# Side-chain replacements in a minibinder against a rhodanese-like protein

The target was a rhodanese-like domain-containing protein from Verrucomicrobiae. Its site comprised a largely hydrophobic N-terminal helix and a surface of helices and loops bearing aromatic, aliphatic and charged side chains.

Target sequence: MWKMKYIIMIAAALILAGCPSNATTDSDVSSSSESDLTGKSSPPKHTKDALELIKKRIAKNEAILIDVREKDEWEDGHLQSATFLPLSILEEGPSNEAFIESVTKNLPKDKIIYCHCAAGGRVMPASAILHKLGYDIRPLKAGYKDLLKAGFNKASK

Starting 90-residue minibinder: SLSEEDLALFIRLLERNQRYRAKIEDLKEVLERDEQSGDPDSPDGRANIDFQRDLIAALQQAMEENRRIMRRIARRNGVPEYFFFFFFNN

Co-folded model of the target and the binder:
């Protein structure tokens, strides 16, 4: 039968019950922006680390580079040494343990995490999120094209 | 019996799962392309592919957690279980 009819019935049942509940709390929606985990330190600014130093650290496995651009940008071309972690996933990233575990498994906290986007803007909200998770996150002002010009290799295809 | 908070939470979780499904589809397309066209056996390629698989699994687990919460809201408000079965599986 129609799912729309059942959705309307669920909404009506949920609205018409009329139970006064002032003790119910909504902790999910506002908690990410109101978290006190960042109250002790400010989010990082664009790093002053030189691009040659960044390349050296990546080559020595002392740093990891993430690309916070979106799917279409990644598919149009991405750096060979970058790991895909789009800002849209970071912003929707649940507070649930599975998401945090996947990030922690693949981005170790004892390494420097550099991030880039197309023009150095989107790395700022991305780095704020990862900073709250305890990372040494260093956002680049240099964008994808700047990194290509600086000798970072483009991935095949 | 219904509270406005329960309805708002139910709708918020439903919309969040729709967005998670879209992100999972995006990641699956990236993953499929990277497995076919890149060098998936290189250290960088393998690390990126492994991370994409872990992210997909994490989003799927988050969706299932949200479905559990939505089922709990429906039950405590007297919504029959067959509504959430058809609602979430189709």
């Amino acid at each position: 039968m129609w799912k729309m009819k059942y959705i309307i019935m669920i909404a009506a049942a949920l609205i018409l019950a009329g139970c006064p509940s002032n003790a119910t709390t909504d902790s999910d929606v506002s908690s990410s922006s109101e978290s006190d985990l960042t109250g002790k330190s400010s989010p990082p600014k664009h790093t002053k680390d030189a691009l040659e130093l960044i390349k050296k650290r990546i080559a020595k496995n002392e740093a990891i580079l993430i690309d916070v651009r979106e799917k279409d940008e990644w598919e149009d071309g991405h750096l060979q040494s970058a790991t895909f972690l789009p800002l849209s996933i970071l912003e929707e990233g649940p507070s649930n343990e599975a998401f945090i575990e996947s990030v922690t498994k693949n981005l170790p906290k004892d390494k420097i995490i550099y991030c880039h986007c197309a023009a150095g803007g989107r790395v700022m909200p991305a780095s704020a999120i990862l900073h709250k998770l305890g990372y040494d996150i260093r956002p680049l002002k240099a964008g994808y094209k700047d990194l290509l010009k600086a000798g970072f290799n483009k991935a095949s295809k | 019996s219904l509270s406005e908070e329960d309805l708002a939470l139910f709708i918020r979780l439903l919309e969040r799962n729709q967005r998670y499904r879209a992100k999972i589809e995006d990641l699956k397309e990236v993953l499929e392309r990277d497995e076919q066209s890149g060098d998936p056996d290189s250290p960088d390629g393998r690390a990126n592919i492994d991370f994409q698989r872990d992210l997909i699994a994490a989003l799927q687990q988050a969706m299932e957690e949200n479905r559990r919460i939505m089922r709990r809201i429906a039950r405590r408000n007297g919504v029959p279980e067959y509504f959430f079965f058809f609602f979430f599986n189709n």

All structures and effects on binding were computed, not measured. Each design was made from, and compared with, the best design up to that point, termed the parent. Replacements were always in the binder.

## 1. Lys23 to Tyr

With Lys23 to Tyr, predicted binding to the target was higher. In the binder's first helix, lysine had packed against target Ser88 and Ile89. Tyrosine kept these contacts, reached target Glu92 and hydrogen-bonded to it, suggesting that a ring with a polar tip suited this mixed surface. The pose also shifted, altering contacts elsewhere. This design became the parent.

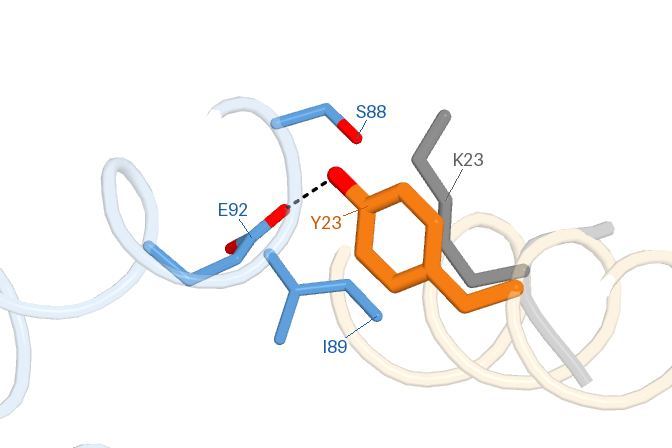
Lys23 to Tyr beside target Ser88, Ile89 and Glu92, with the old side chain gray, the new one orange and target residues blue. Each close-up shows one of several predicted models, with close polar atoms joined by dashes; a bond that most other predictions lack is treated as absent in the text.

## 2. Arg67 to Lys

In the modelled complex, the Arg67 to Lys variant bound about as favorably as the parent. Neither side chain at this second-helix position made lasting contact with the target, and the positive charge was conserved, which probably explained the tolerance despite a shift in pose. The parent was kept.

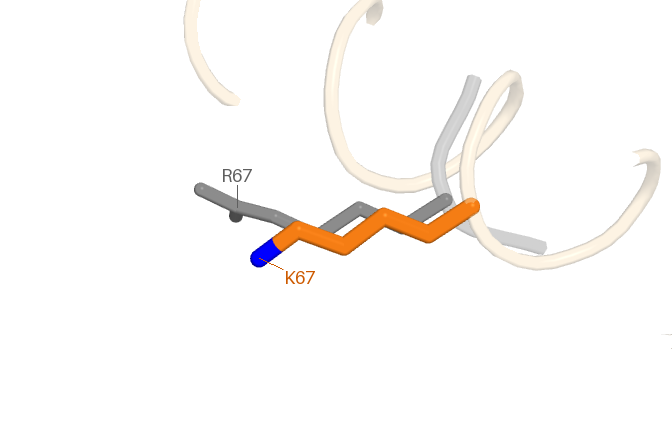
Arg67 to Lys, with no target residue near enough to be drawn.

## 3. Phe51 to Asn

Predicted binding of the Phe51 to Asn variant was severely impaired. From the second helix, phenylalanine had rested against target Thr83, Leu85, Asn106 and Leu107. The variant could not be placed reliably, but a small polar amide presumably made a poor cover for this partly hydrophobic patch. Phe51 was retained.

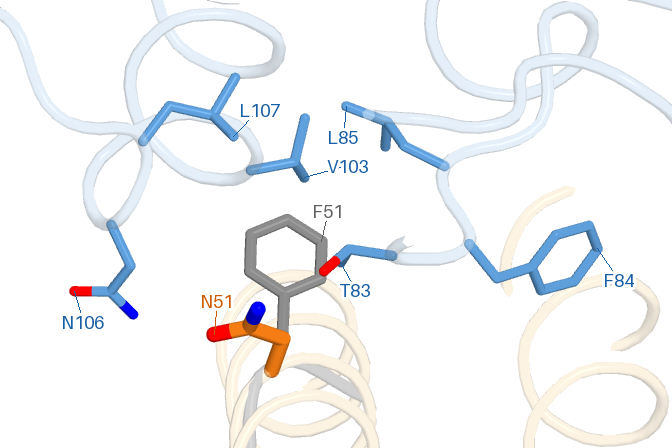
Phe51 to Asn near target Thr83, Leu85, Asn106 and Leu107.

## 4. Leu7 to Ala, Phe51 to Asn and Phe83 to Leu

After Leu7 to Ala, Phe51 to Asn and Phe83 to Leu, the interface was predicted to be far less stable. Binder Leu7 had grazed target Leu14, and binder Phe83, in the third helix, had met target Ala13. No dependable pose emerged. Asn51 had been very damaging alone and could account for the result, leaving the other effects unresolved. The parent stood.

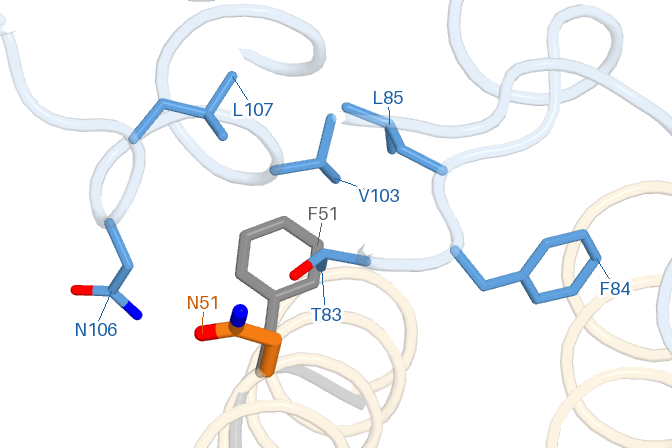
Phe51 to Asn among target Thr83, Phe84, Leu85 and Leu107.

## 5. Tyr23 to Trp, Arg33 to Lys and Phe87 to Trp

Tyr23 to Trp, Arg33 to Lys and Phe87 to Trp left a binder of similar predicted strength. Trp23 lost the hydrogen bond to target Glu92 but reached target Phe99, while binder Tyr20 gained a bond to Glu92. Lys33 preserved the salt bridge to target Glu75, and Trp87 added target Met9 to its neighbors. These conservative changes may have balanced out, and none was carried forward.

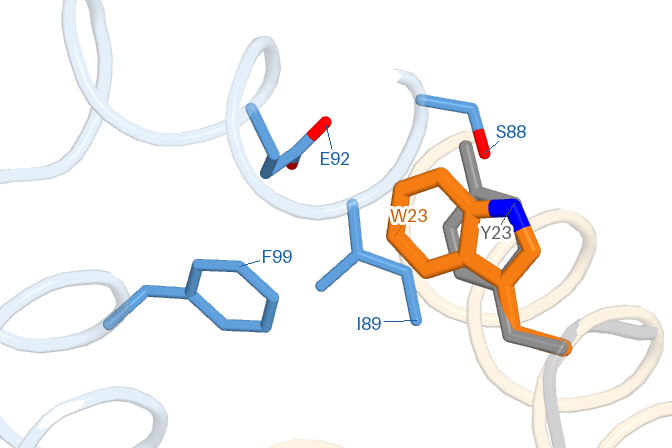
Tyr23 to Trp beside target Ser88, Ile89, Glu92 and Phe99.

## 6. Gln18 to Asn, Val30 to Ala and Arg33 to Val

Gln18 to Asn, Val30 to Ala and Arg33 to Val greatly reduced computed target engagement. Along the first helix, Gln18 had touched target Trp2, Val30 had nestled among target Lys71, Trp74, Glu75 and Phe84, and Arg33 had paired with Glu75. The variant's placement was uncertain. Reduced packing and the missing charge were plausible but inseparable causes, and the design was dropped.

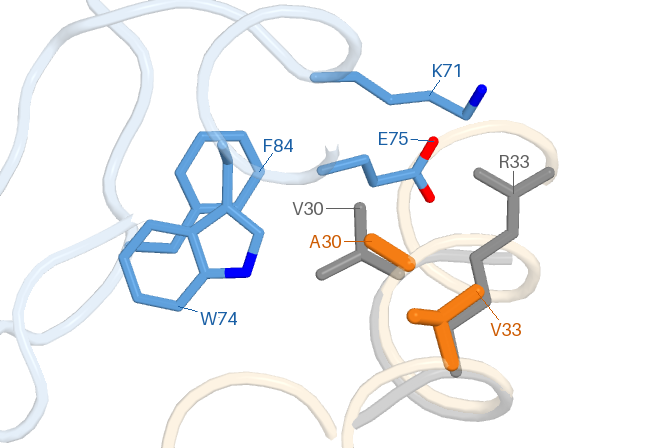
Val30 to Ala and Arg33 to Val near target Lys71, Trp74, Glu75 and Phe84.

## 7. Ser1 to Met, Glu4 to Ser and Asn48 to Met

With Ser1 to Met, Glu4 to Ser and Asn48 to Met, predicted binding was much lower. Ser1 had lain against target Gly18 and Cys19, whereas Glu4 had no regular partner. Asn48, in the second helix, had contacted target Trp74 and hydrogen-bonded to the backbone of target Phe84. A methionine side chain cannot replace that bond, a possible explanation, although the change was not isolated and no reliable pose was found. The parent was kept.

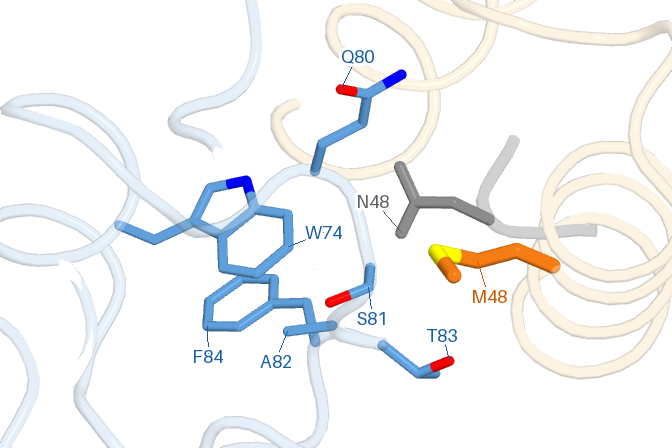
Asn48 to Met near target Trp74, Thr83 and Phe84.

## 8. Leu2 to Gln, Arg16 to Tyr and Ala58 to Ser

The variant carrying Leu2 to Gln, Arg16 to Tyr and Ala58 to Ser was modelled to bind about as favorably as the parent. Gln2 lost contact with target Leu14, and Tyr16 gave up a hydrogen bond to the backbone of target Ser95. The Ser58 replacement stayed against target Val103 and added a bond to the backbone of target Ser102, perhaps compensating. None was adopted.

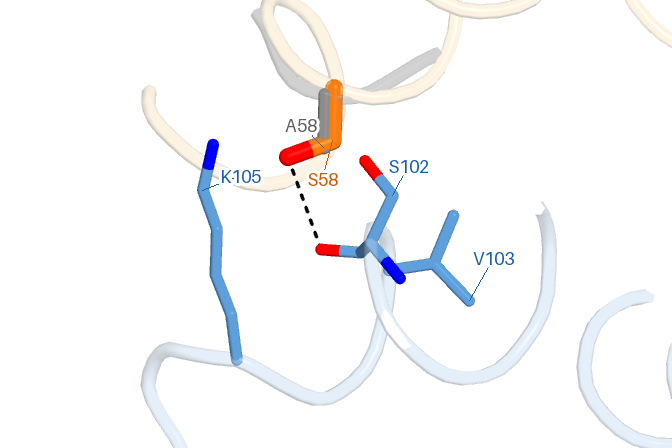
Ala58 to Ser beside target Ser102, Val103 and Lys105.

## 9. Phe10 to Ile, Phe51 to Met and Gln61 to Arg

Predicted binding was essentially unchanged by Phe10 to Ile, Phe51 to Met and Gln61 to Arg. Binder position 10 lost its contact with target Ile10, and position 61 remained peripheral. Met51 kept only target Thr83 among the ring's former neighbors, while binder Leu55 gained contact with target Leu85. The contrast with asparagine suggested that hydrophobic bulk mattered more than aromaticity at position 51. The parent stood.

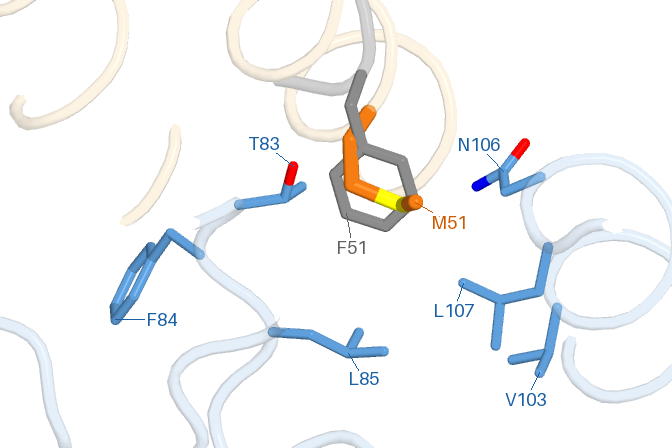
Phe51 to Met near target Thr83, Leu85, Asn106 and Leu107.

## 10. Leu7 to Ala, Asp54 to Asn and Ala58 to Leu

After Leu7 to Ala, Asp54 to Asn and Ala58 to Leu, the interface was predicted to be more stable. Ala7 lost a marginal contact with target Leu14, and Asn54 only brushed target Asn106, to which aspartate had hydrogen-bonded. Leu58, in the second helix, kept the contact with target Val103 and extended to target Lys105. Its larger nonpolar surface may have helped, but no variant isolated it. All three replacements passed into the new parent.

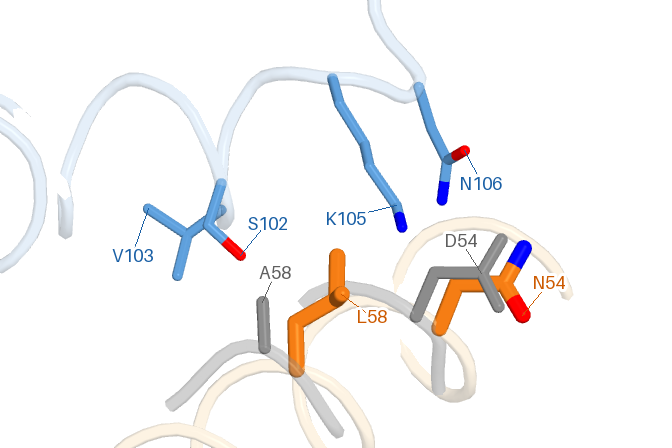
Ala58 to Leu and Asp54 to Asn beside target Ser102, Val103, Lys105 and Asn106.

## 11. Ala7 to Val, Ala8 to Gln and Leu27 to Gly

Ala7 to Val, Ala8 to Gln and Leu27 to Gly left a binder predicted to be far weaker. Neither alanine had consistently touched the target, whereas Leu27 had packed against target Phe84 and Ile89. Glycine removes that side chain and tends to destabilize helices, making it the likeliest cause, though an unconfirmed one. The design lacked a trustworthy pose and was discarded.

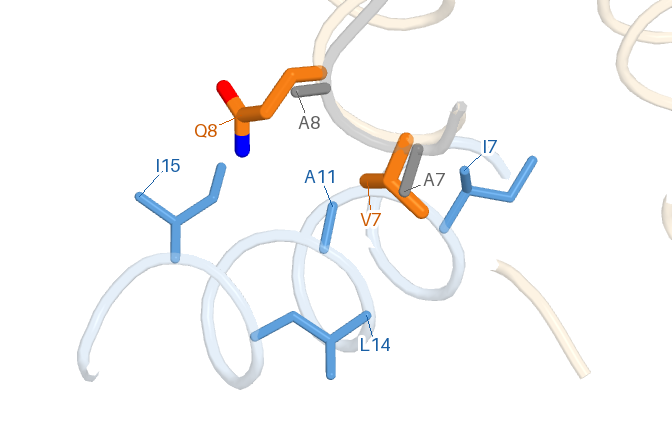
Ala7 to Val and Ala8 to Gln near target Ile7, Ala11, Leu14 and Ile15.

## 12. Arg33 to Lys

With Arg33 to Lys, computed target engagement was comparable to the parent's. Both side chains lay against target Glu75 and formed a salt bridge with it, so a long, positively charged residue of either kind appeared sufficient at this first-helix position. Arg33 was retained.

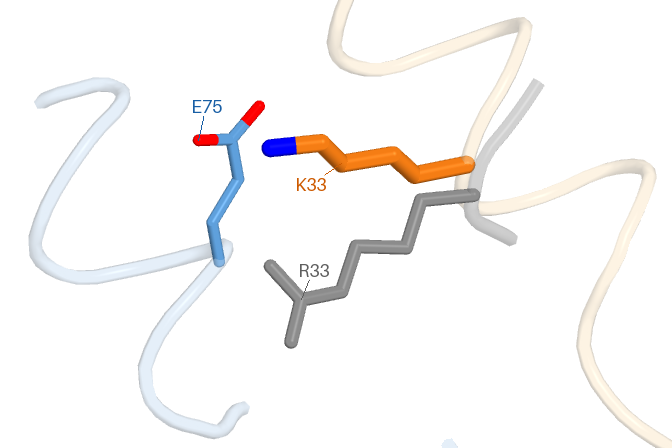
Arg33 to Lys beside target Glu75.

## 13. Leu55 to Gln

For Leu55 to Gln, predicted binding was much lower. This second-helix leucine had only lightly touched target Leu85, Ile89 and Val103, so its contacts alone did not explain the size of the loss. No reliable pose was obtained, but burying an amide among these nonpolar side chains would probably leave its hydrogen-bonding groups unsatisfied. The parent was kept.

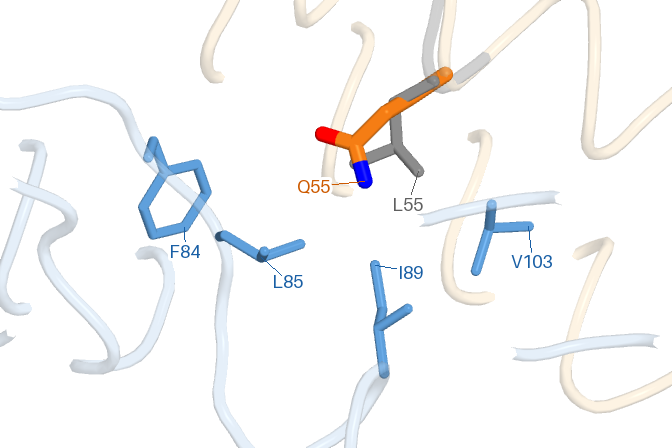
Leu55 to Gln near target Phe84, Leu85, Ile89 and Val103.

## 14. Ala7 to Val, Glu29 to Lys and Arg33 to Gln

The variant carrying Ala7 to Val, Glu29 to Lys and Arg33 to Gln was modelled to bind far less favorably than the parent. Ala7 had no steady partner, but Glu29 and Arg33 had formed salt bridges with target Lys71 and Glu75, respectively. Although the new pose was uncertain, Lys29 would be expected to repel Lys71, and neutral Gln33 could not form an ion pair. Individual contributions were not separated, and the design was dropped.

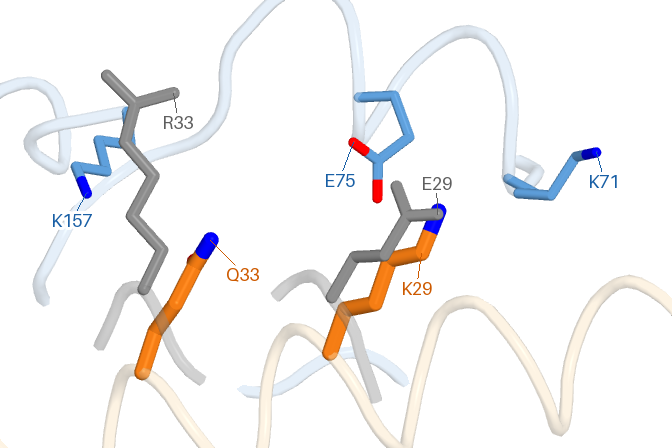
Glu29 to Lys and Arg33 to Gln near target Lys71, Glu75 and Lys157.

## 15. Glu4 to Met

Predicted binding of the Glu4 to Met variant was essentially unchanged. Near the start of the first helix, glutamate had merely grazed target Leu14, and methionine found no lasting partner, consistent with a peripheral position. Binder Gln52 regained a hydrogen bond to the backbone of target Phe84 without evident benefit. The parent stood.

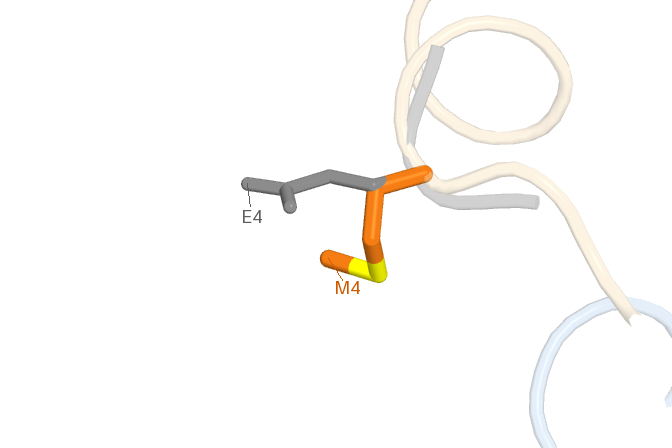
Glu4 to Met, with no target residue near enough to be drawn.

## 16. Leu55 to Phe, Phe86 to Met and Phe87 to Trp

After Leu55 to Phe, Phe86 to Met and Phe87 to Trp, the interface was predicted to be far less stable. Phe55 packed more fully against target Leu85, Ile89 and Val103, but binder Tyr23 and Phe51 lost packing with target Ser88 and Asn106, respectively. In the third helix, Met86 lost contact with target Lys3, and position 87 exchanged target Ile7 for Ile10. The larger ring at position 55 may have displaced neighboring contacts, although the other replacements could also have been responsible. None was adopted.

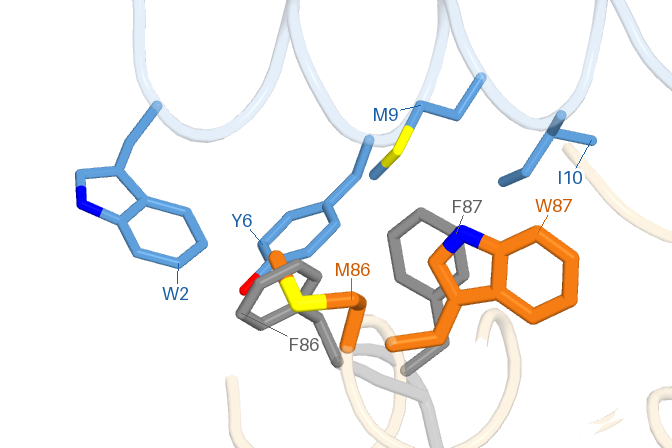
Phe87 to Trp and Phe86 to Met near target Trp2, Tyr6, Met9 and Ile10.

## Final design and target preferences

Design 10 was the best overall, with far stronger predicted binding than the starting minibinder. It carried Leu7 to Ala, Lys23 to Tyr, Asp54 to Asn and Ala58 to Leu.

Final sequence: SLSEEDAALFIRLLERNQRYRAYIEDLKEVLERDEQSGDPDSPDGRANIDFQRNLIALLQQAMEENRRIMRRIARRNGVPEYFFFFFFNN

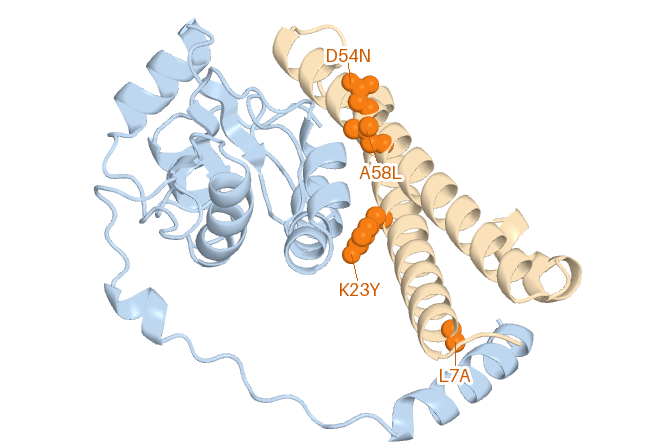
The final complex, with the target pale blue, the binder pale orange and side chains that differ from the start shown as orange spheres.

On the binder's first helix, the predictions favored an aromatic residue at position 23, facing target Ser88, Ile89 and Glu92. Tyrosine helped on its own, and tryptophan was tolerated in combination. They also favored nonpolar Leu27 and Val30 near target Phe84, an acidic residue at 29 opposite target Lys71, and arginine or lysine at 33 opposite target Glu75, although the losses at these positions came from combined replacements.

On the second helix, the predictions favored hydrophobic bulk at position 51 and leucine at 55, both near target Leu85. Less directly, they supported Leu58 against target Val103 and Lys105, and Asn48 as a hydrogen-bond partner for the backbone of target Phe84. Peripheral binder positions 4 and 67 accepted single replacements without gain.

The clearest changes to avoid were polar amides at binder positions 51 and 55. Combined replacements also argued against shrinking positions 27 or 30, disrupting the charge pairs at 29 and 33, making 48 nonpolar, or enlarging 55 while altering the phenylalanines at 86 and 87.